A binder for this site faced a mixed chemical problem: a loop-rich surface where acidic and basic side chains lay among small hydrophobic patches and exposed backbone. Charge, shape and hydrogen bonding had to be matched together. The target was a cupin-superfamily mannose-6-phosphate isomerase from Natronorubrum.

Target sequence: MDYSVVDPDELEPIEDRDCDLRLVSKSAGLENVAINRFRAEPGEQLPLAYHYHEQQEEAFIVQSGTLHVETPDGEYEVPAGSVFSVRPEAPQRAYNPADAETAVEVFAIGAPAVRGDAVKYEPDDE

Starting minibinder: KVLEKIESEYWRMELMKDGKEIFFELKIEGKTKTYLKEDDEDLDEFVEEILKKAEKLEEKAKR

Predicted starting complex, target first:
């Protein structure tokens, strides 16, 4: 199959996640790029945990709402229409704060598409 | 909750589930890394990749 069109809203959402997640690239058959659509209501986070990737770089393309990202360097606020990028080994936790007025909708793109790449980040207590 | 334990002379891994999280704790050279299973990963693929990482680190440490 050389071409495909995927509507994330027609995909089944992933069960047992904090927010709405649709596996776009997997449905599209892409092997080198991971593309996922997240929709987080106020108070929900996109990742399973505060984490980093060993090899994968990520871009968060914000479609609506404002994405908040916790990092060791501080907090970032990413409005709709902007892109937030994360390099390998840079920890982050993307979320929608509990006091937000709207949901945030984001396409997350990761490359290379690797397995076993996400590592939980626990800040040094010293 | 520990679902599976895999070890060698050089490293130890425990496949664990805690609420919605499925993860491996890899202990090697006195350090621990916790690998998180992501939703687009098959459990068997996840396990295989972490085992490869552990074996690669073991080979590097030996020579």
């Amino acid at each position: 199959m050389d071409y495909s069109v995927v509507d994330p809203d027609e995909l089944e959402p992933i069960e047992d996640r904090d927010c709405d997640l649709r596996l776009v690239s997997k449905s599209a058959g892409l092997e080198n790029v991971a593309i996922n659509r997240f929709r987080a209501e106020p108070g929900e986070q996109l990742p399973l945990a505060y984490h980093y990737h060993e090899q994968q770089e990520e871009a968060f393309i914000v479609q609506s709402g404002t994405l908040h990202v916790e990092t060791p360097d501080g907090e970032y606020e990413v409005p709709a229409g902007s892109v937030f990028s994360v390099r390998p080994e840079a920890p982050q936790r993307a979320y929608n704060p509990a006091d937000a007025e709207t949901a945030v909708e984001v396409f997350a793109i990761g490359a290379p598409a690797v397995r076993g790449d996400a590592v939980k980040y626990e800040p040094d207590d010293e | 909750k520990v679902l599976e334990k895999i070890e060698s002379e050089y490293w130890r891994m425990e496949l664990m589930k805690d609420g919605k999280e499925i993860f491996f704790e890899l202990k090697i050279e006195g350090k621990t890394k916790t690998y998180l299973k992501e939703d687009d990963e098959d459990l068997d693929e996840f396990v295989e990749e972490i085992l490869k990482k552990a074996e690669k680190l073991e080979e590097k440490a030996k020579r």

All structures and binding changes here were computed, and none was checked by measurement. Each mutant was built on and compared with the template, meaning the best design so far. Mutations always refer to the binder.

At the start, the binder's fourth strand paired with the target backbone at A118 and K120. An acidic binder loop followed, facing target R17 and R115, and the binder's helix lay over target G116.

## Mutant 1

L36W/E38T/E49W was assessed, and the verdict was a predicted loss. On the pairing strand, W36 kept its backbone hydrogen bond to target A118 and added packing on target L48 and A49. In the loop, T38 nearly lost touch with A118, while helix residue W49 still met target R115. Even with a new salt bridge from binder D42 to target K26, more contact did not mean a better design.

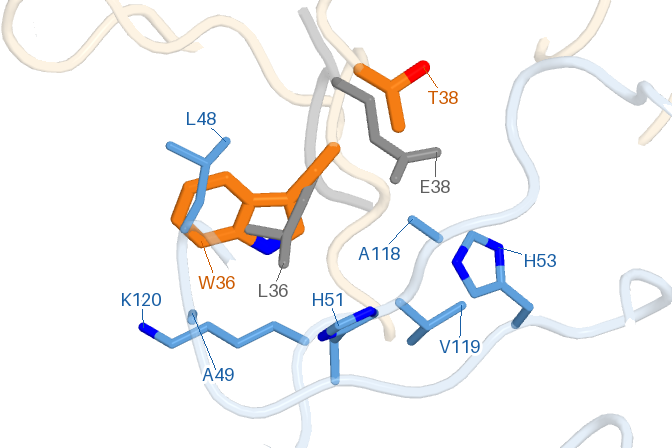
L36W and E38T near target L48, A49 and A118, with old side chains gray, new ones orange and target residues blue. Dashes in these pictures mark polar contacts in a single prediction; some don't hold up in repeat predictions, and the text doesn't count them.

## Mutant 2

The Y35Q/D39N/E45N change was predicted to decrease affinity sharply. No reliable binding pose emerged. Strand residue Y35 had hydrogen-bonded to target E54 and packed on target V119, while D39 and E45 had formed salt bridges with target R17 and R115. Losing a ring and two charges together may have removed too many anchors.

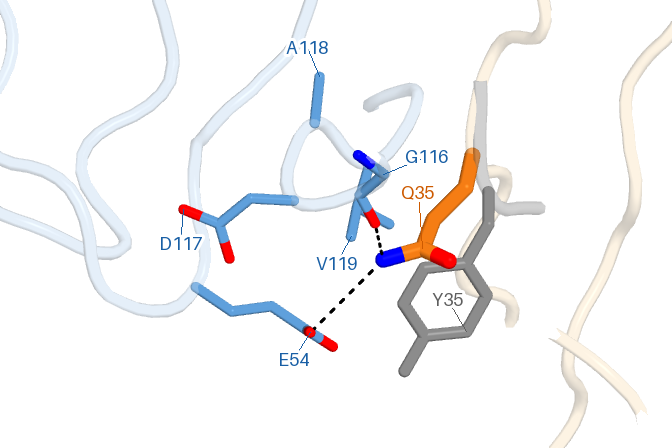
Y35Q beside target E54 and V119.

## Mutant 3

With E41D/K53A included, the binder was expected to underperform the template. Aspartate, one carbon shorter than glutamate, still packed on target R115 but lost the loop's hydrogen bond to the target G116 backbone. In the helix, alanine gave up the salt bridge to target E54. Either loss could have mattered.

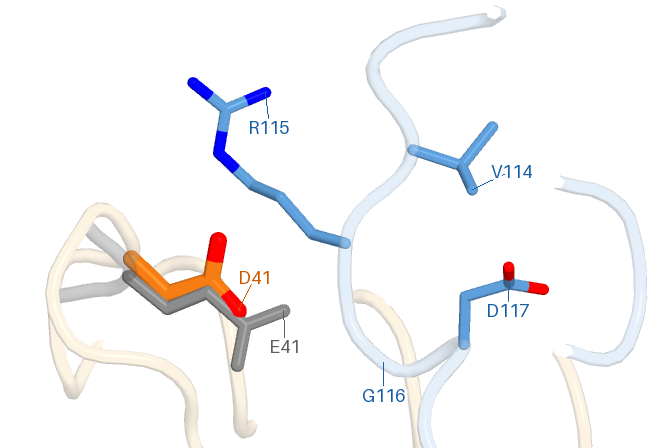
E41D beside target R115 and G116.

## Mutant 4

K37F/E38W came out neutral in the prediction. Loop position 37 only grazed target L48 with either side chain. W38 spread from target A118 onto P47, L48 and H51, while binder D39 lost its packing on target L21. The large ring fitted without net benefit, and the template stayed.

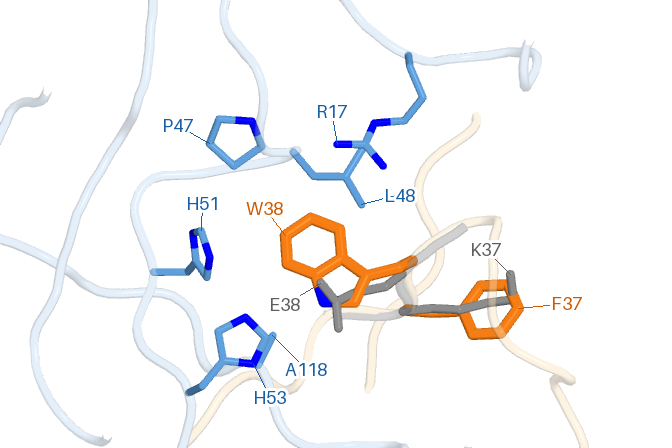
K37F and E38W near target P47, L48, H51 and A118.

## Mutant 5

Within the binder, E21M/E49A increased predicted affinity, and this mutant became the template. On the third strand, E21 had only brushed the target, and M21 made no lasting contact. Helix residue A49 packed on target R115, as glutamate had. The contacts did not explain the gain, although neither discarded charge had formed a salt bridge with the target.

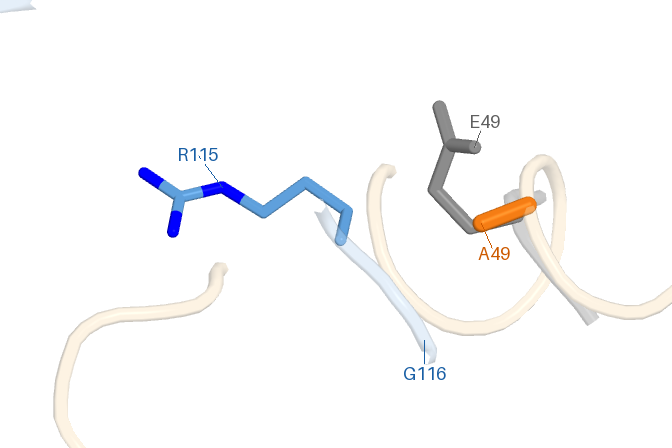
E49A beside target R115 and G116.

## Mutant 6

Carrying K33N/E45L, the binder was expected to fall behind the template. Strand residue N33 still packed on target V119 and helix residue L45 on target R115, but the salt bridges to target E54 and R115 were gone. Packing alone apparently could not replace these charge pairs.

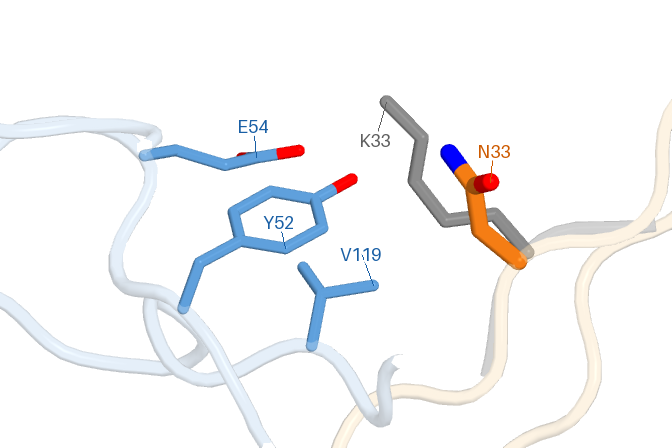
K33N near target Y52, E54 and V119.

## Mutant 7

For L36Y/K37M, the computed verdict was neutral, leaving the template unchanged. Y36 kept the strand pairing and extended its packing to target L48, H51, A118 and V119, while M37 hardly met the target. As with W36, a broader aromatic footprint came without an overall improvement.

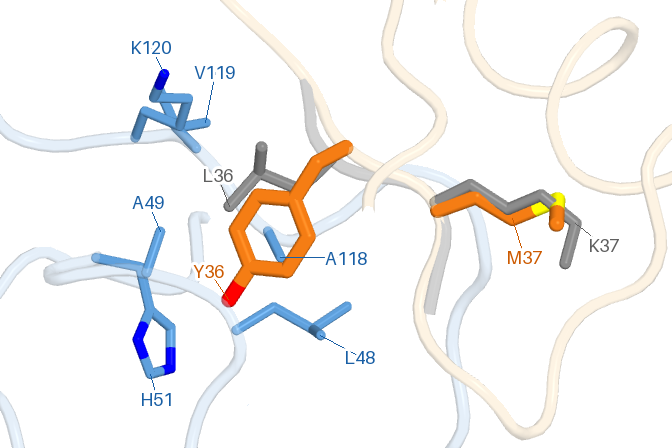
L36Y and K37M near target L48, H51 and K120.

## Mutant 8

The helix change E45H/I50M/K53W lowered predicted affinity. M50 preserved the packing on target G116. H45, however, lost the salt bridge to target R115, and W53 lost the one to target E54 without finding another partner. Charge pairing again seemed the likely casualty.

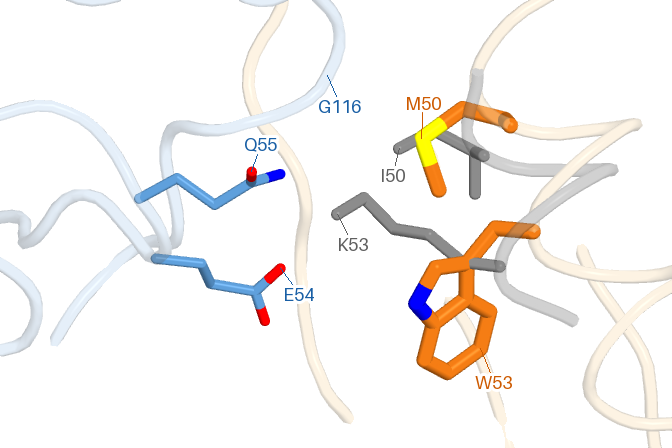
I50M and K53W near target E54, Q55 and G116.

## Mutant 9

With E4M/S8N/K20N, the binder was predicted to outbind the template, which it replaced. Positions 4 and 8, on the first strand, had no steady contact with the target. Loop residue K20 had simply packed on target D16, whereas the short amide of N20 also hydrogen-bonded to its backbone. That bond plausibly helped, as might a new one from binder E38 to target H53.

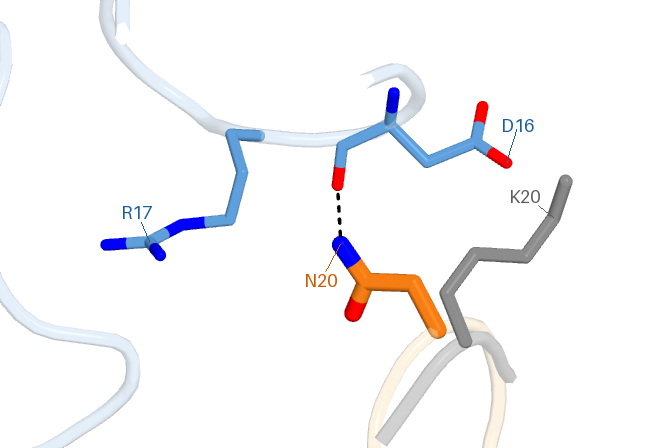
K20N beside target D16 and R17.

## Mutant 10

V2L/F23T/D42E was judged a predicted gain and was carried forward. Strand positions 2 and 23 stayed off the interface. In the loop, D42 had scarcely touched target K26, but the longer E42 formed a salt bridge with it. The extra reach was a likely contributor, even as binder E38 lost its bond to target H53 and binder M21 lost a contact with target L48.

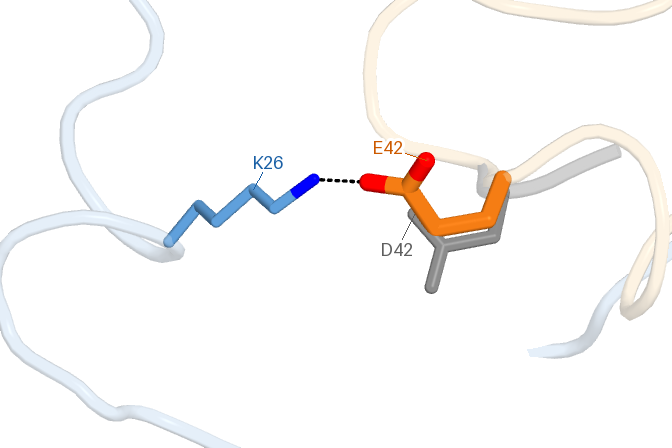
D42E beside target K26.

## Mutant 11

The Y35Q/E38M change caused a large drop in predicted affinity. The model could not place the binder with confidence. Y35 had engaged target E54 and V119, and E38 had rested on target A118. Since position 38 had tolerated tryptophan, suspicion fell on Y35Q, which was shared with mutant 2.

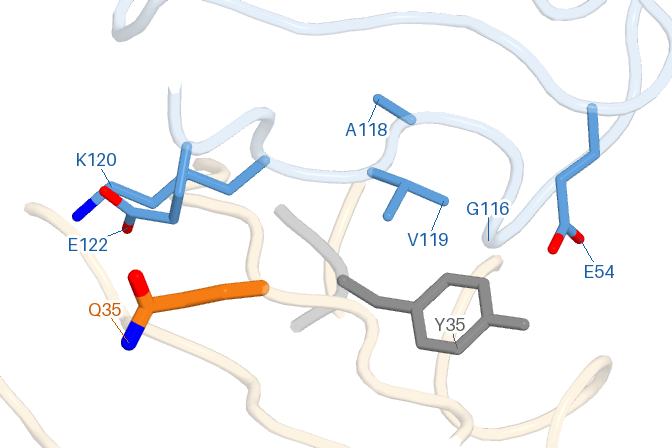
Y35Q, with the mutant laid onto the earlier design's pose, near target E54 and V119.

## Mutant 12

As long as N20H/E38K/F46L was present, the binder was expected to trail the template. H20 packed on target D16 without the backbone hydrogen bond, and K38 still lay on target A118 despite its reversed charge. In the helix, L46 almost lost target G116. Glycine leaves its backbone exposed, which a flat ring may cover better than leucine.

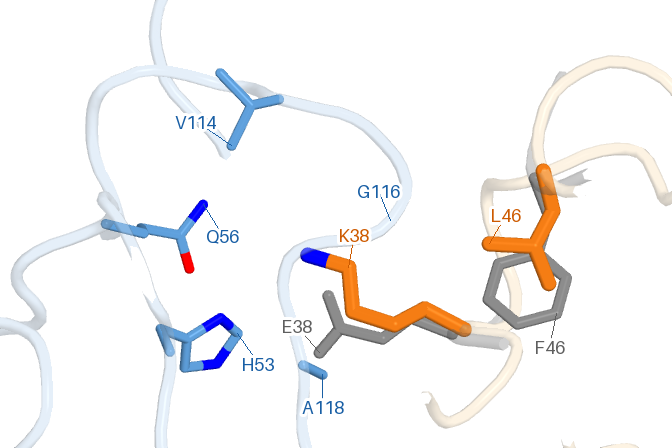
E38K and F46L near target G116 and A118.

## Mutant 13

The verdict on Y35L/E42D/K53E was a large predicted loss. L35 made only glancing contacts and no hydrogen bond to target E54. D42 gave up the salt bridge to target K26, and E53 replaced a partner of target E54 with a like charge. Binder I50 also came off target G116, so several supports went at once.

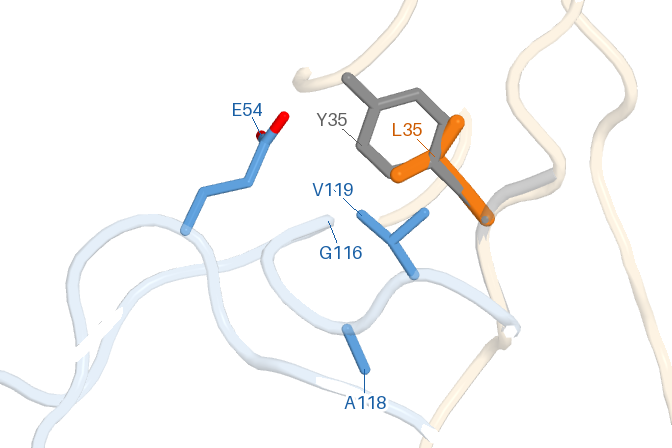
Y35L near target E54, G116 and V119.

## Mutant 14

Y35F/E41L/E42F reduced modelled affinity steeply. F35 kept the packing on target E54 and V119 but lacked the hydroxyl for hydrogen bonding. L41 lost the bond to target G116, F42 left target K26, and binder D40 lost its salt bridge to target R115. With the loop so disturbed, the cost of the missing hydroxyl could not be separated out.

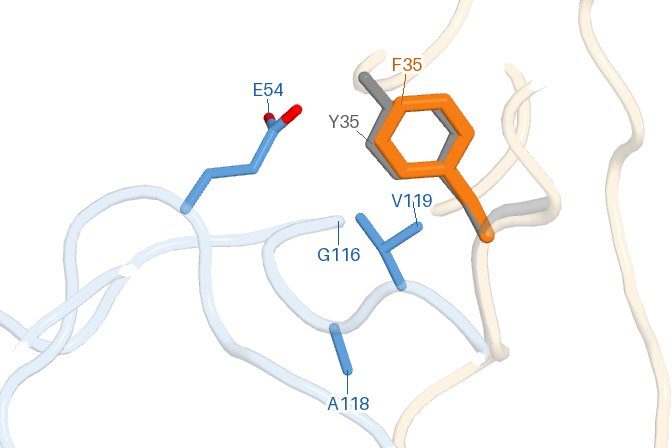
Y35F beside target E54 and V119.

## Mutant 15

With F24I/E29Q in place, the binder was expected to outperform the template, and it took over that role. Neither the strand residue at 24 nor the loop residue at 29 held a target contact, before or after. Elsewhere, binder M21 regained target L48 and binder K53 packed on target G116. Any effect was presumably indirect, perhaps through the binder's fold.

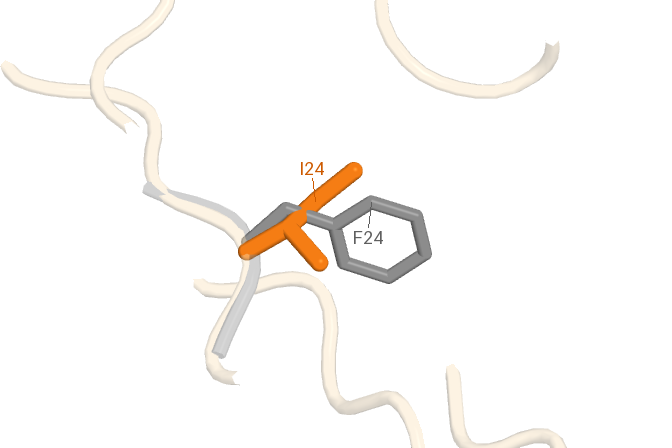
F24I, with no target residue close enough to be drawn.

## Mutant 16

N20Y/Y35T/I50Y registered a heavy predicted loss. Y20 added packing on target L48 but dropped the hydrogen bond to target D16. Small T35 touched target G116 in place of E54 and V119, and bulky Y50 lost G116. Contacts at binder positions 36 and 38 also rearranged, suggesting a disturbed fit along the pairing strand.

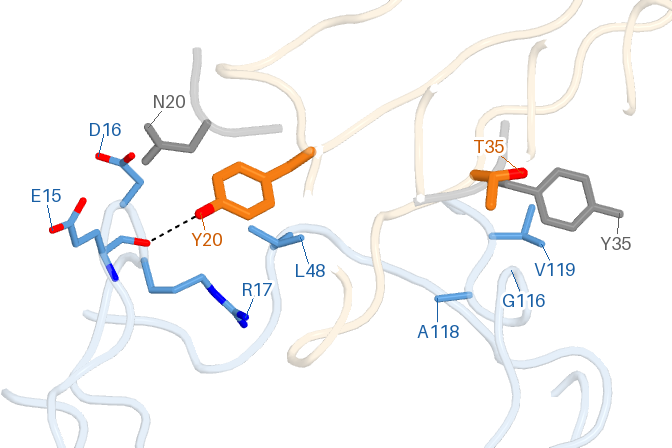
N20Y and Y35T near target D16, L48, G116 and V119.

## Mutant 17

The I28V/D39P/V47I change left predicted affinity about the same and was not kept. Positions 28 and 47 lay off the interface. Loop residue P39 retained the packing on target I14 and L21 but lost the salt bridge to target R17. That bridge seemed dispensable here, perhaps offset by new contacts from binder E38 to target H53 and binder D40 to target L23.

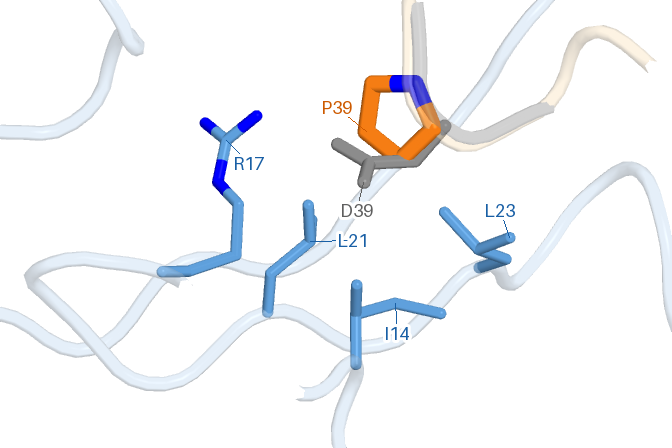
D39P near target I14, R17 and L21.

## Mutant 18

Bearing D39W/I50Q, the binder was predicted to fall far below the template. The pose shifted, and neither new side chain held a target contact. Binder E41 lost target R115 and G116, while binder E38 left target A118 for a salt bridge with target R17. Tryptophan may have been too large where aspartate and proline fitted, or polar glutamine unsuited to covering G116.

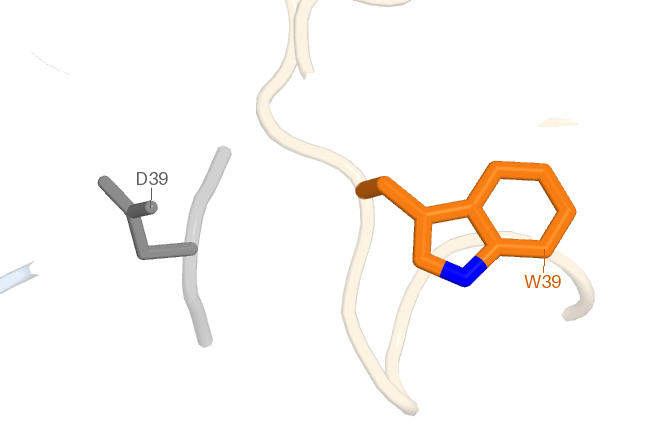
D39W, with the old binder laid onto the new pose and no target residue close enough to be drawn.

## What the predictions favored

The best design was mutant 15, combining E21M/E49A, E4M/S8N/K20N, V2L/F23T/D42E and F24I/E29Q. Its interface was modelled confidently, and its predicted binding was far better than that of the start.

Final sequence: KLLMKIENEYWRMELMKDGNMITIELKIQGKTKTYLKEDDEELDEFVEAILKKAEKLEEKAKR

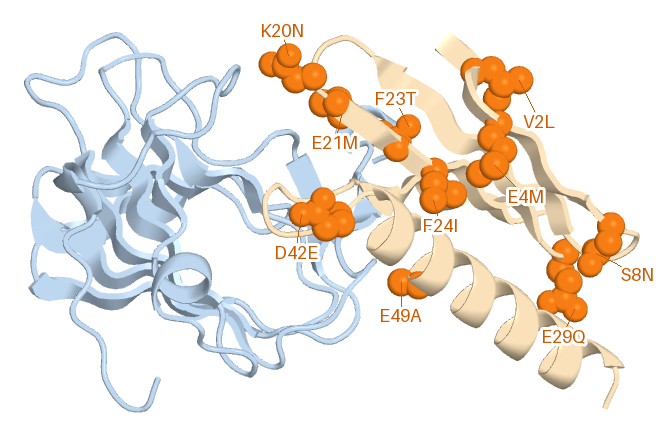
The final complex, with the target pale blue, the binder pale orange and side chains that differ from the start as orange spheres.

Because mutations always came in groups, each preference was an inference. The predictions favored keeping binder T34 and L36 paired with the target backbone, with tyrosine between them to hydrogen-bond to target E54 and pack on V119. Every mutant lacking Y35 fared far worse.

Around this core, they favored binder K33 and K53 against target E54, and acids at binder positions 40 and 45 near target R115. Reach appeared to matter: glutamate suited position 41 for the target G116 backbone and position 42 for target K26, while asparagine suited position 20 for the target D16 backbone. Hydrophobic binder F46 and I50 covered target G116, and a compact residue at 39 fitted against target I14 and L21.

The predictions argued against replacing Y35, trading the charge pairs at target E54 and R115 for mere packing, or putting bulky rings at binder positions 39 and 50. Larger aromatics at 36 and 38 added contacts but brought no predicted gain.